The starting design is a helical minibinder of 71 residues, modelled against the copper chaperone PCu(A)C from Sphingomonas.

Target sequence, possibly one domain of the protein: MFRRFLSVALLPLAACTQPPPALSVDKGYIRLNAVPSRPAVAYFTIHGGTSDVTLLSVSTAVSVKSELHESMSSGNMAKMTPIGDFPVRAGSTNVFAPGGKHLMLFDMNPGIKPGRAVKLTFTFSNNQRIDLGVPTIAAGAPAPKE

Starting binder sequence: DEEEKEKKLRYLKKNFGEYYQMLLEAMKLKKKAKKNPKERKKIEKQLKLIKAQMEEQSPFWGKVFKLFIGL

In silico complex, binder last:
């Protein structure tokens, strides 16, 4: 009389289950402009969750206006264009880094000095808002390791 | 030569917005350094920071900076 021992096969699967991906942001920082009257730039990484969403804005209380931009270059040609609404596909990793996608922060509060933490608020199409505290760094400083 | 520089500035204004504005500020600083020898060293240090920040986005700005600023 053979009995089925399928319970053993289920135990390893249950113990190894991973949580579903969550919409999240990390690895953020703001580089202040070498020209004090000109915009700062922010970099970060956006991780898609279980569904497609659209990033509608990134804002902060210490800047009057922010815009998403992308830099592209090839040989003697280069271009920087506004992005607008940014699609975040489920499970994706979306890197905003030097030479690529970035956030321009116009009219930064002049009281923000290198080392000051600043909150960025990411607003998505699903009515979700995500806050990310990020360090500010001077124009000539190396990027944070984080 | 001056005409070619003006054509390049119009191209940069049309295609780069804020980085064009940073270049204009650098050009103002270069003029200030020529008129103020006591501040020249300080201003050149700032120009190198502006150049490095622009080059962070694209090496293209290294060539542009050499053309208009000379660094």

The binder's second and third helices meet the target's L32–P39 loop, with salt bridges from binder E18 to target R38 and from binder E56 to target R31. Binder F16, Y19 and F60 rest against the target's N76–M80 stretch. All structures and changes in binding here are computational predictions, unconfirmed by measurement.

Replacements are always in the binder, and each variant is compared with the running best, initially the starting design.

What do L49->A and L67->K do together? Predicted affinity falls. In the third helix, L49 grazes target A34 and G140, while alanine reaches only A34. Position 67 makes no lasting contact either way. Binder Q53 loses its hydrogen bond to the target's L32 backbone, so the leucine may support its neighbours.

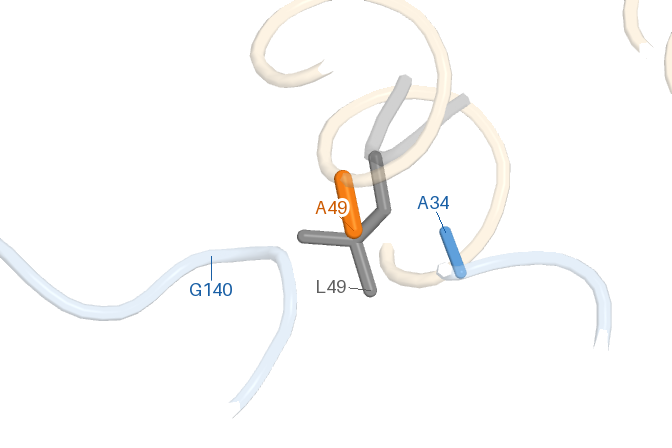
L49->A near target A34 and G140, with the old side chain gray, the new one orange and target residues blue. Each close-up shows one of several predicted models, with close polar atoms joined by dashes; the discussion ignores those that don't recur across predictions.

How do E18->D and Q21->F fare in the second helix? Predicted affinity hardly moves. The shorter aspartate keeps the salt bridge to target R38 and the contact with P39, but loses M104, which binder Y19 now touches. Phenylalanine lies against R38 as glutamine did.

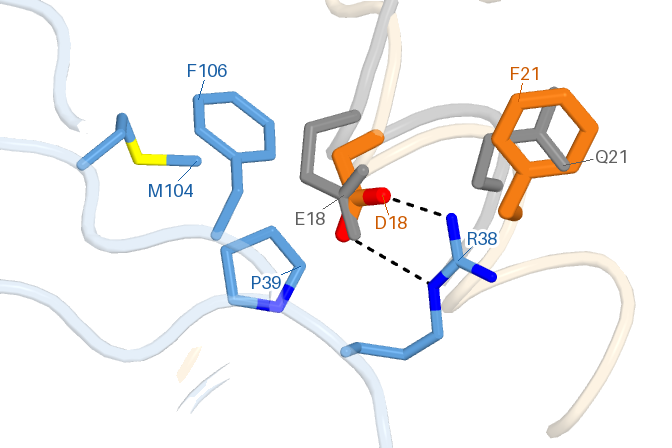
E18->D and Q21->F with target R38, P39, M104 and F106.

What if Q21->F is paired with L49->A? The pair is predicted to destabilize the complex. F21 still meets target R38, and A49 brushes A34 and A139. Binder Q53 again loses its bond to the target's L32 backbone, which casts suspicion on the recurring L49->A.

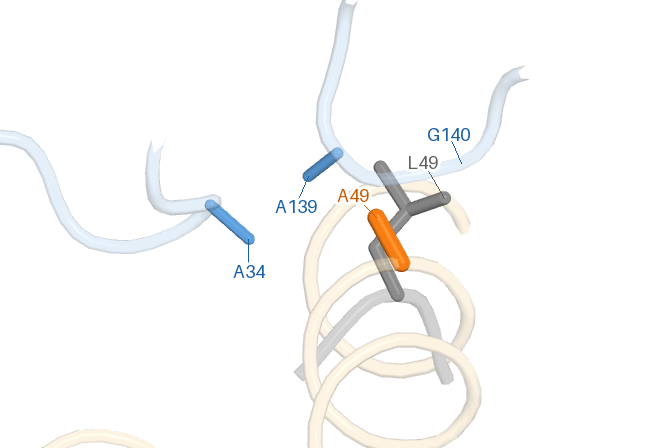
L49->A beside target A34, A139 and G140.

What follows from Q46->V with F60->W? Predicted affinity drops. Valine cannot make the hydrogen bond that Q46, in the third helix, gives to the target's A34 backbone. In the fourth helix, tryptophan covers target M77 and A78 instead of N76 and A78, and binder K63 loses its bond to N76. Either replacement could be responsible.

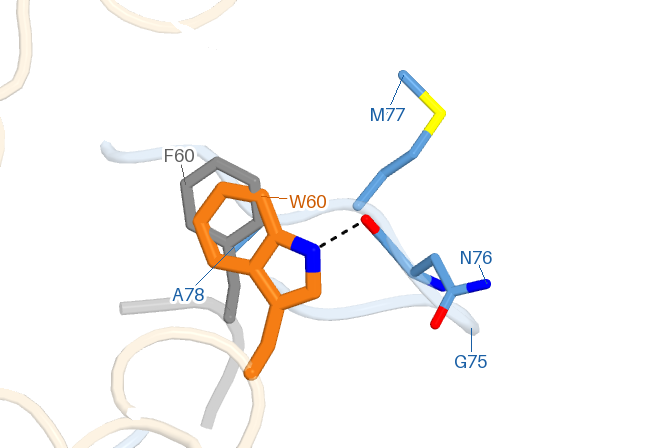
F60->W with target G75, N76, M77 and A78.

And E18->D combined with L49->A? Predicted affinity falls sharply. The variant cannot be placed reliably on the target, so its contacts offer no explanation. Every variant containing A49 has fared worse, though none tests it alone.

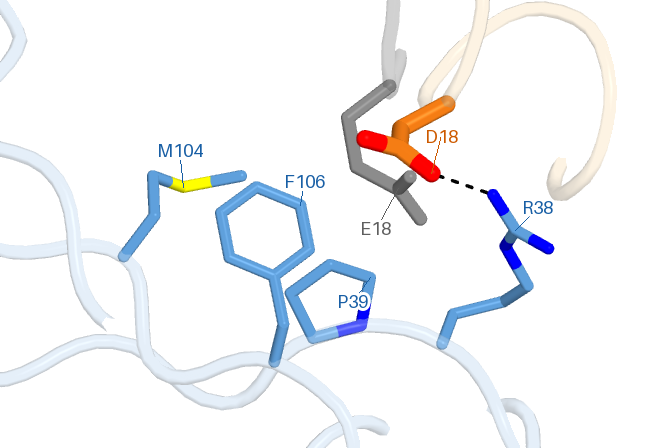
E18->D with target R38, P39, M104 and F106.

How does the complex respond to F16->L and W61->L? Predicted affinity rises, and this variant becomes the running best. In the first helix, L16 keeps the ring's contacts with target A78 and K79 and adds M80. Position 61 has no consistent contact before or after. Binder Y11 gains target A78, and binder N15 forms a backbone hydrogen bond with M80, although the E56–Y43 and Q57–S71 binder–target bonds disappear. Less bulk may let the first helix settle closer, but the credit cannot be divided.

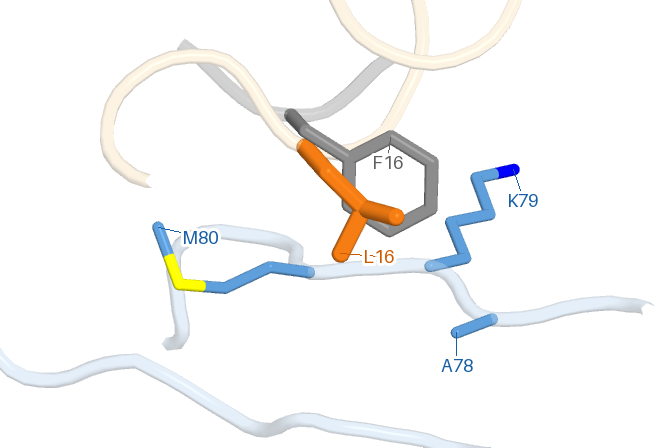
F16->L against target A78, K79 and M80.

What does Q53->I do in the third helix? It is predicted to destabilize the complex. Glutamine hydrogen-bonds to the backbone of target L32 and A34. Isoleucine touches N33, A34 and A139 but has no polar group, so it probably cannot compensate for those bonds.

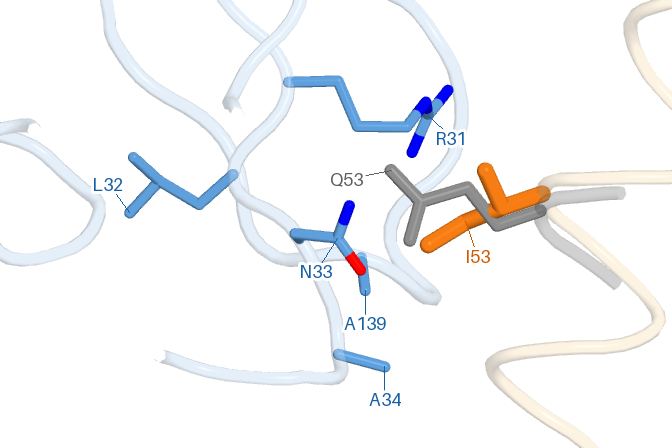
Q53->I among target R31, L32, N33, A34 and A139.

What about reversing a charge with E25->K? Predicted affinity falls steeply. E25, in the second helix, rests on target V35, while the lysine variant has no trustworthy bound arrangement. Repulsion from the target's nearby R38 is conceivable, but no contacts establish it.

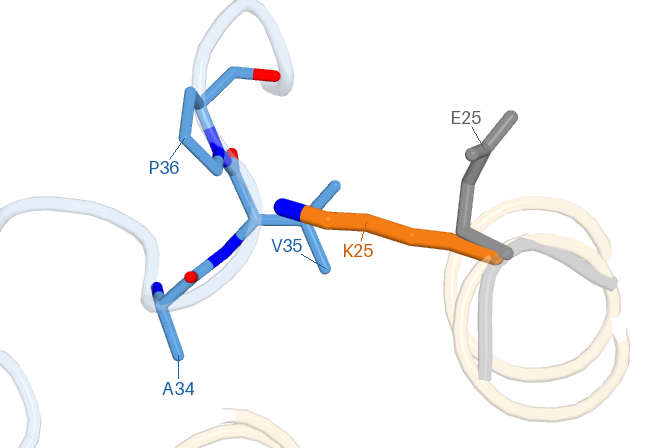
E25->K laid onto the earlier design's pose, near target A34, V35 and P36.

What happens with E6->K and F60->W? They are predicted to stabilize the complex, and both pass into the running best. Position 6, in the first helix, stays out of regular contact. W60 covers target N76, M77 and A78, as F60 does by this stage. Binder Q57 regains target S71, while binder Y11, N15 and S58 lose contacts. The larger ring may fit this surface better, but it also appeared in a losing pair, and the charge change could contribute.

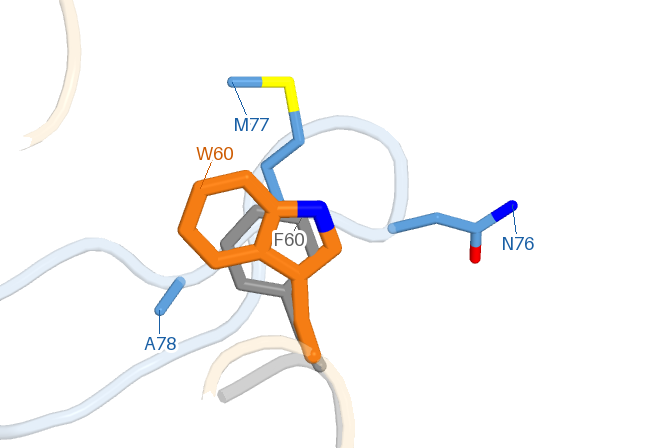
F60->W against target N76, M77 and A78.

Does E44->I make a difference? Predicted affinity is essentially unchanged, and the running best stands. Neither side chain at this third-helix position engages the target.

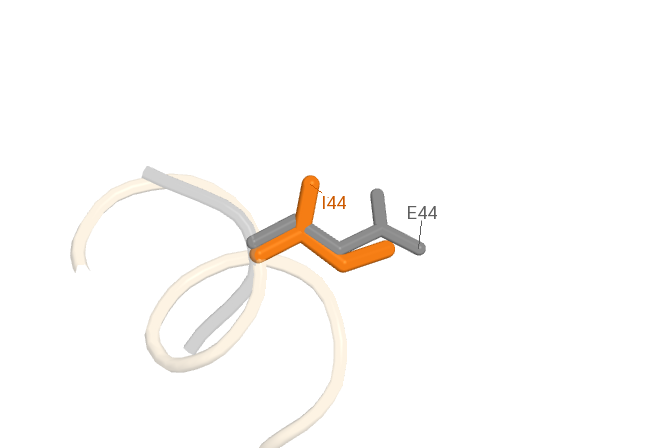
E44->I, with no target residue close enough to draw.

What is the effect of E56->N? A large fall in affinity is predicted. The shorter, neutral asparagine keeps target P98 but loses the packing and salt bridge with R31. Binder Q53 and Q57 also lose hydrogen bonds, to target L32, Y43 and G99. The charge pair therefore seems to hold a wider polar network on the third helix in place.

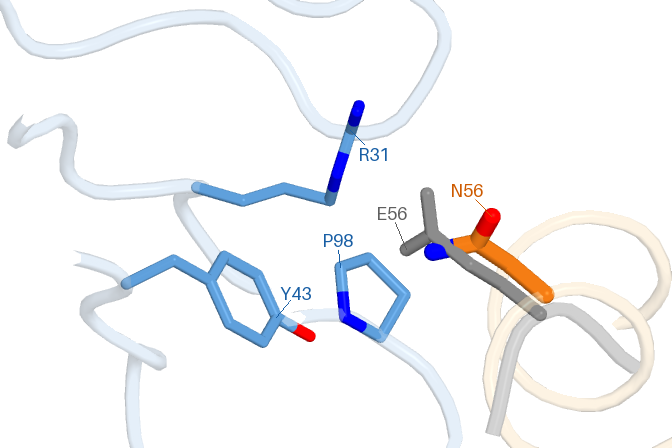
E56->N with target R31, Y43 and P98.

How does Y19->R fare? It is predicted to destabilize the complex greatly. Both side chains reach from the second helix to target M80, and binder N15 even gains contacts, so the contacts alone explain little. An aromatic ring plausibly suits the nonpolar methionine better than a charged arginine does.

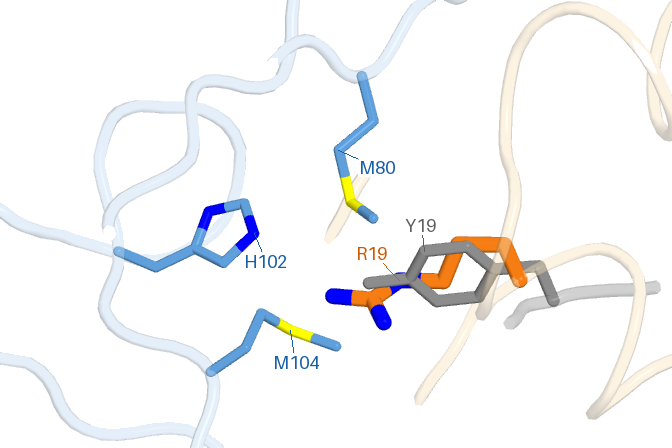
Y19->R near target M80, H102 and M104.

What does E18->D do alone? Predicted affinity holds about level, so E18 stays. Aspartate gives up target M104 but keeps P39 and the R38 salt bridge. Binder L16, I50 and Q57 each lose a contact and M22 gains one, with little net effect.

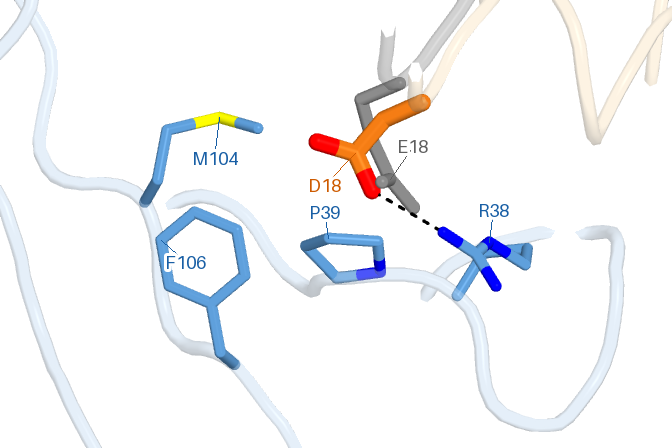
E18->D with target R38, P39, M104 and F106.

And E18->W at the same position? Predicted affinity plunges. Tryptophan spreads over target P39, M104 and F106 but cannot form the salt bridge with R38. The losses elsewhere match those seen with aspartate, which suggests that the missing charge, or the added bulk, does the damage.

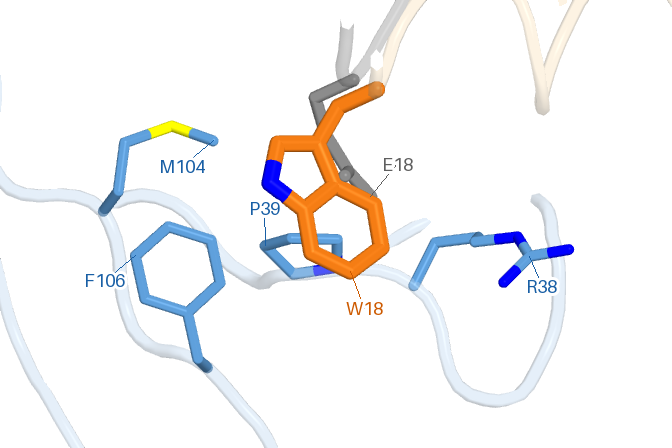
E18->W with target R38, P39, M104 and F106.

What comes of K63->E in the fourth helix? There is no appreciable change in predicted affinity, and the replacement is not kept. K63 bonded to target N76 at the start, but in the running best it has no persistent partner, and glutamate finds none.

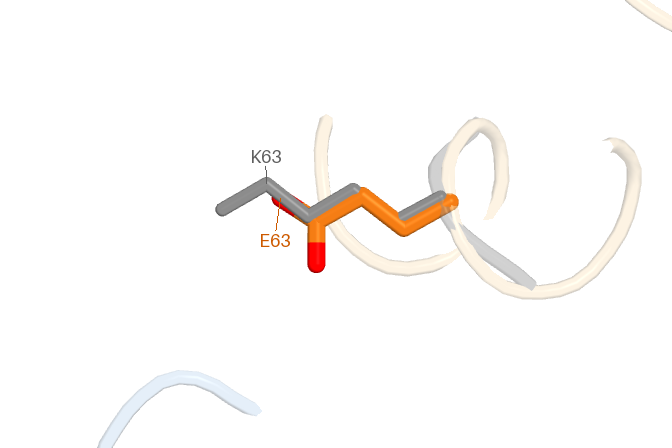
K63->E, with no target residue near enough to show.

What does L16->V bring? Predicted affinity rises, making this variant the running best. Valine touches only target A78, giving up K79 and M80. However, binder N15 regains its backbone bond to M80, and binder Q53 now meets target R31. A smaller side chain may let the backbones approach, consistent with the earlier variant containing F16->L. The N15 bond is not sufficient by itself, since the N56 and R19 variants also have it.

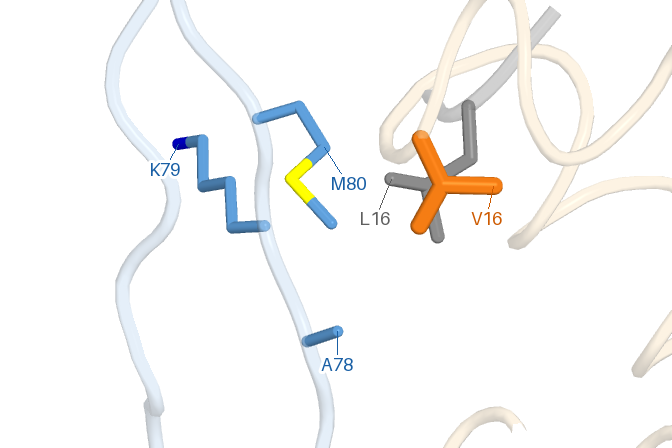
L16->V beside target A78, K79 and M80.

How does E18->D behave with V16 in place? Predicted affinity stays much the same, and glutamate is retained. Once more the contact with target M104 goes, while P39 and the R38 salt bridge remain. The acid appears to matter more than its length.

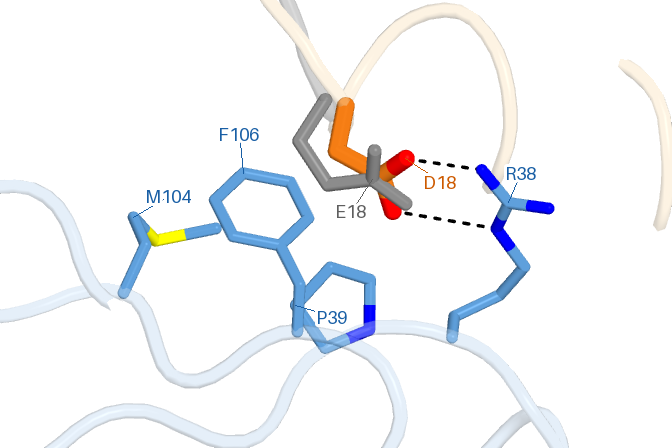
E18->D with target R38, P39, M104 and F106.

What does Q21->F do by itself? It leaves predicted affinity about where it was and is not carried forward. Either side chain lies against target R38, and the ring adds no new partner.

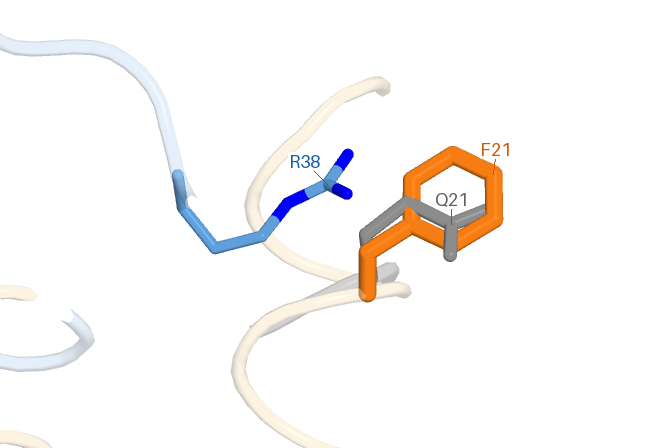
Q21->F beside target R38.

The overall best design carries E6->K, F16->V (by way of leucine), F60->W and W61->L. Its predicted affinity is far above that of the start, and its interface is modelled with confidence.

Final binder sequence: DEEEKKKKLRYLKKNVGEYYQMLLEAMKLKKKAKKNPKERKKIEKQLKLIKAQMEEQSPWLGKVFKLFIGL

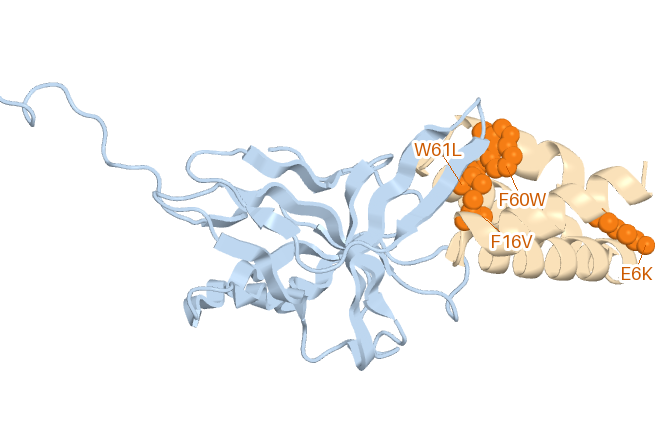
The whole final complex, with the target pale blue, the binder pale orange and side chains that differ from the start as orange spheres.

Against this target, the predictions favor acidic binder side chains facing its two interface arginines: glutamate at 56 for R31, and glutamate or aspartate at 18 for R38. They favor glutamine at 53, bonded to the backbone of target L32 and A34. The best design also keeps Q46 bonded to target A34, and Q57 to Y43, S71 and G99, though neither was tested alone.

Along the target's N76–M80 stretch, the predictions favor a small nonpolar residue at binder position 16 and tyrosine at 19. Tryptophan at 60 and leucine at 61 fit here too, but each arrived with another replacement. Binder positions 21, 44 and 63 tolerate the replacements tried without predicted benefit.

The predictions argue against removing the charge at 18 or 56, placing a positive residue at 19 or 25, trading the hydrogen bonds at 53 for nonpolar contact and, less certainly, trimming L49 to alanine.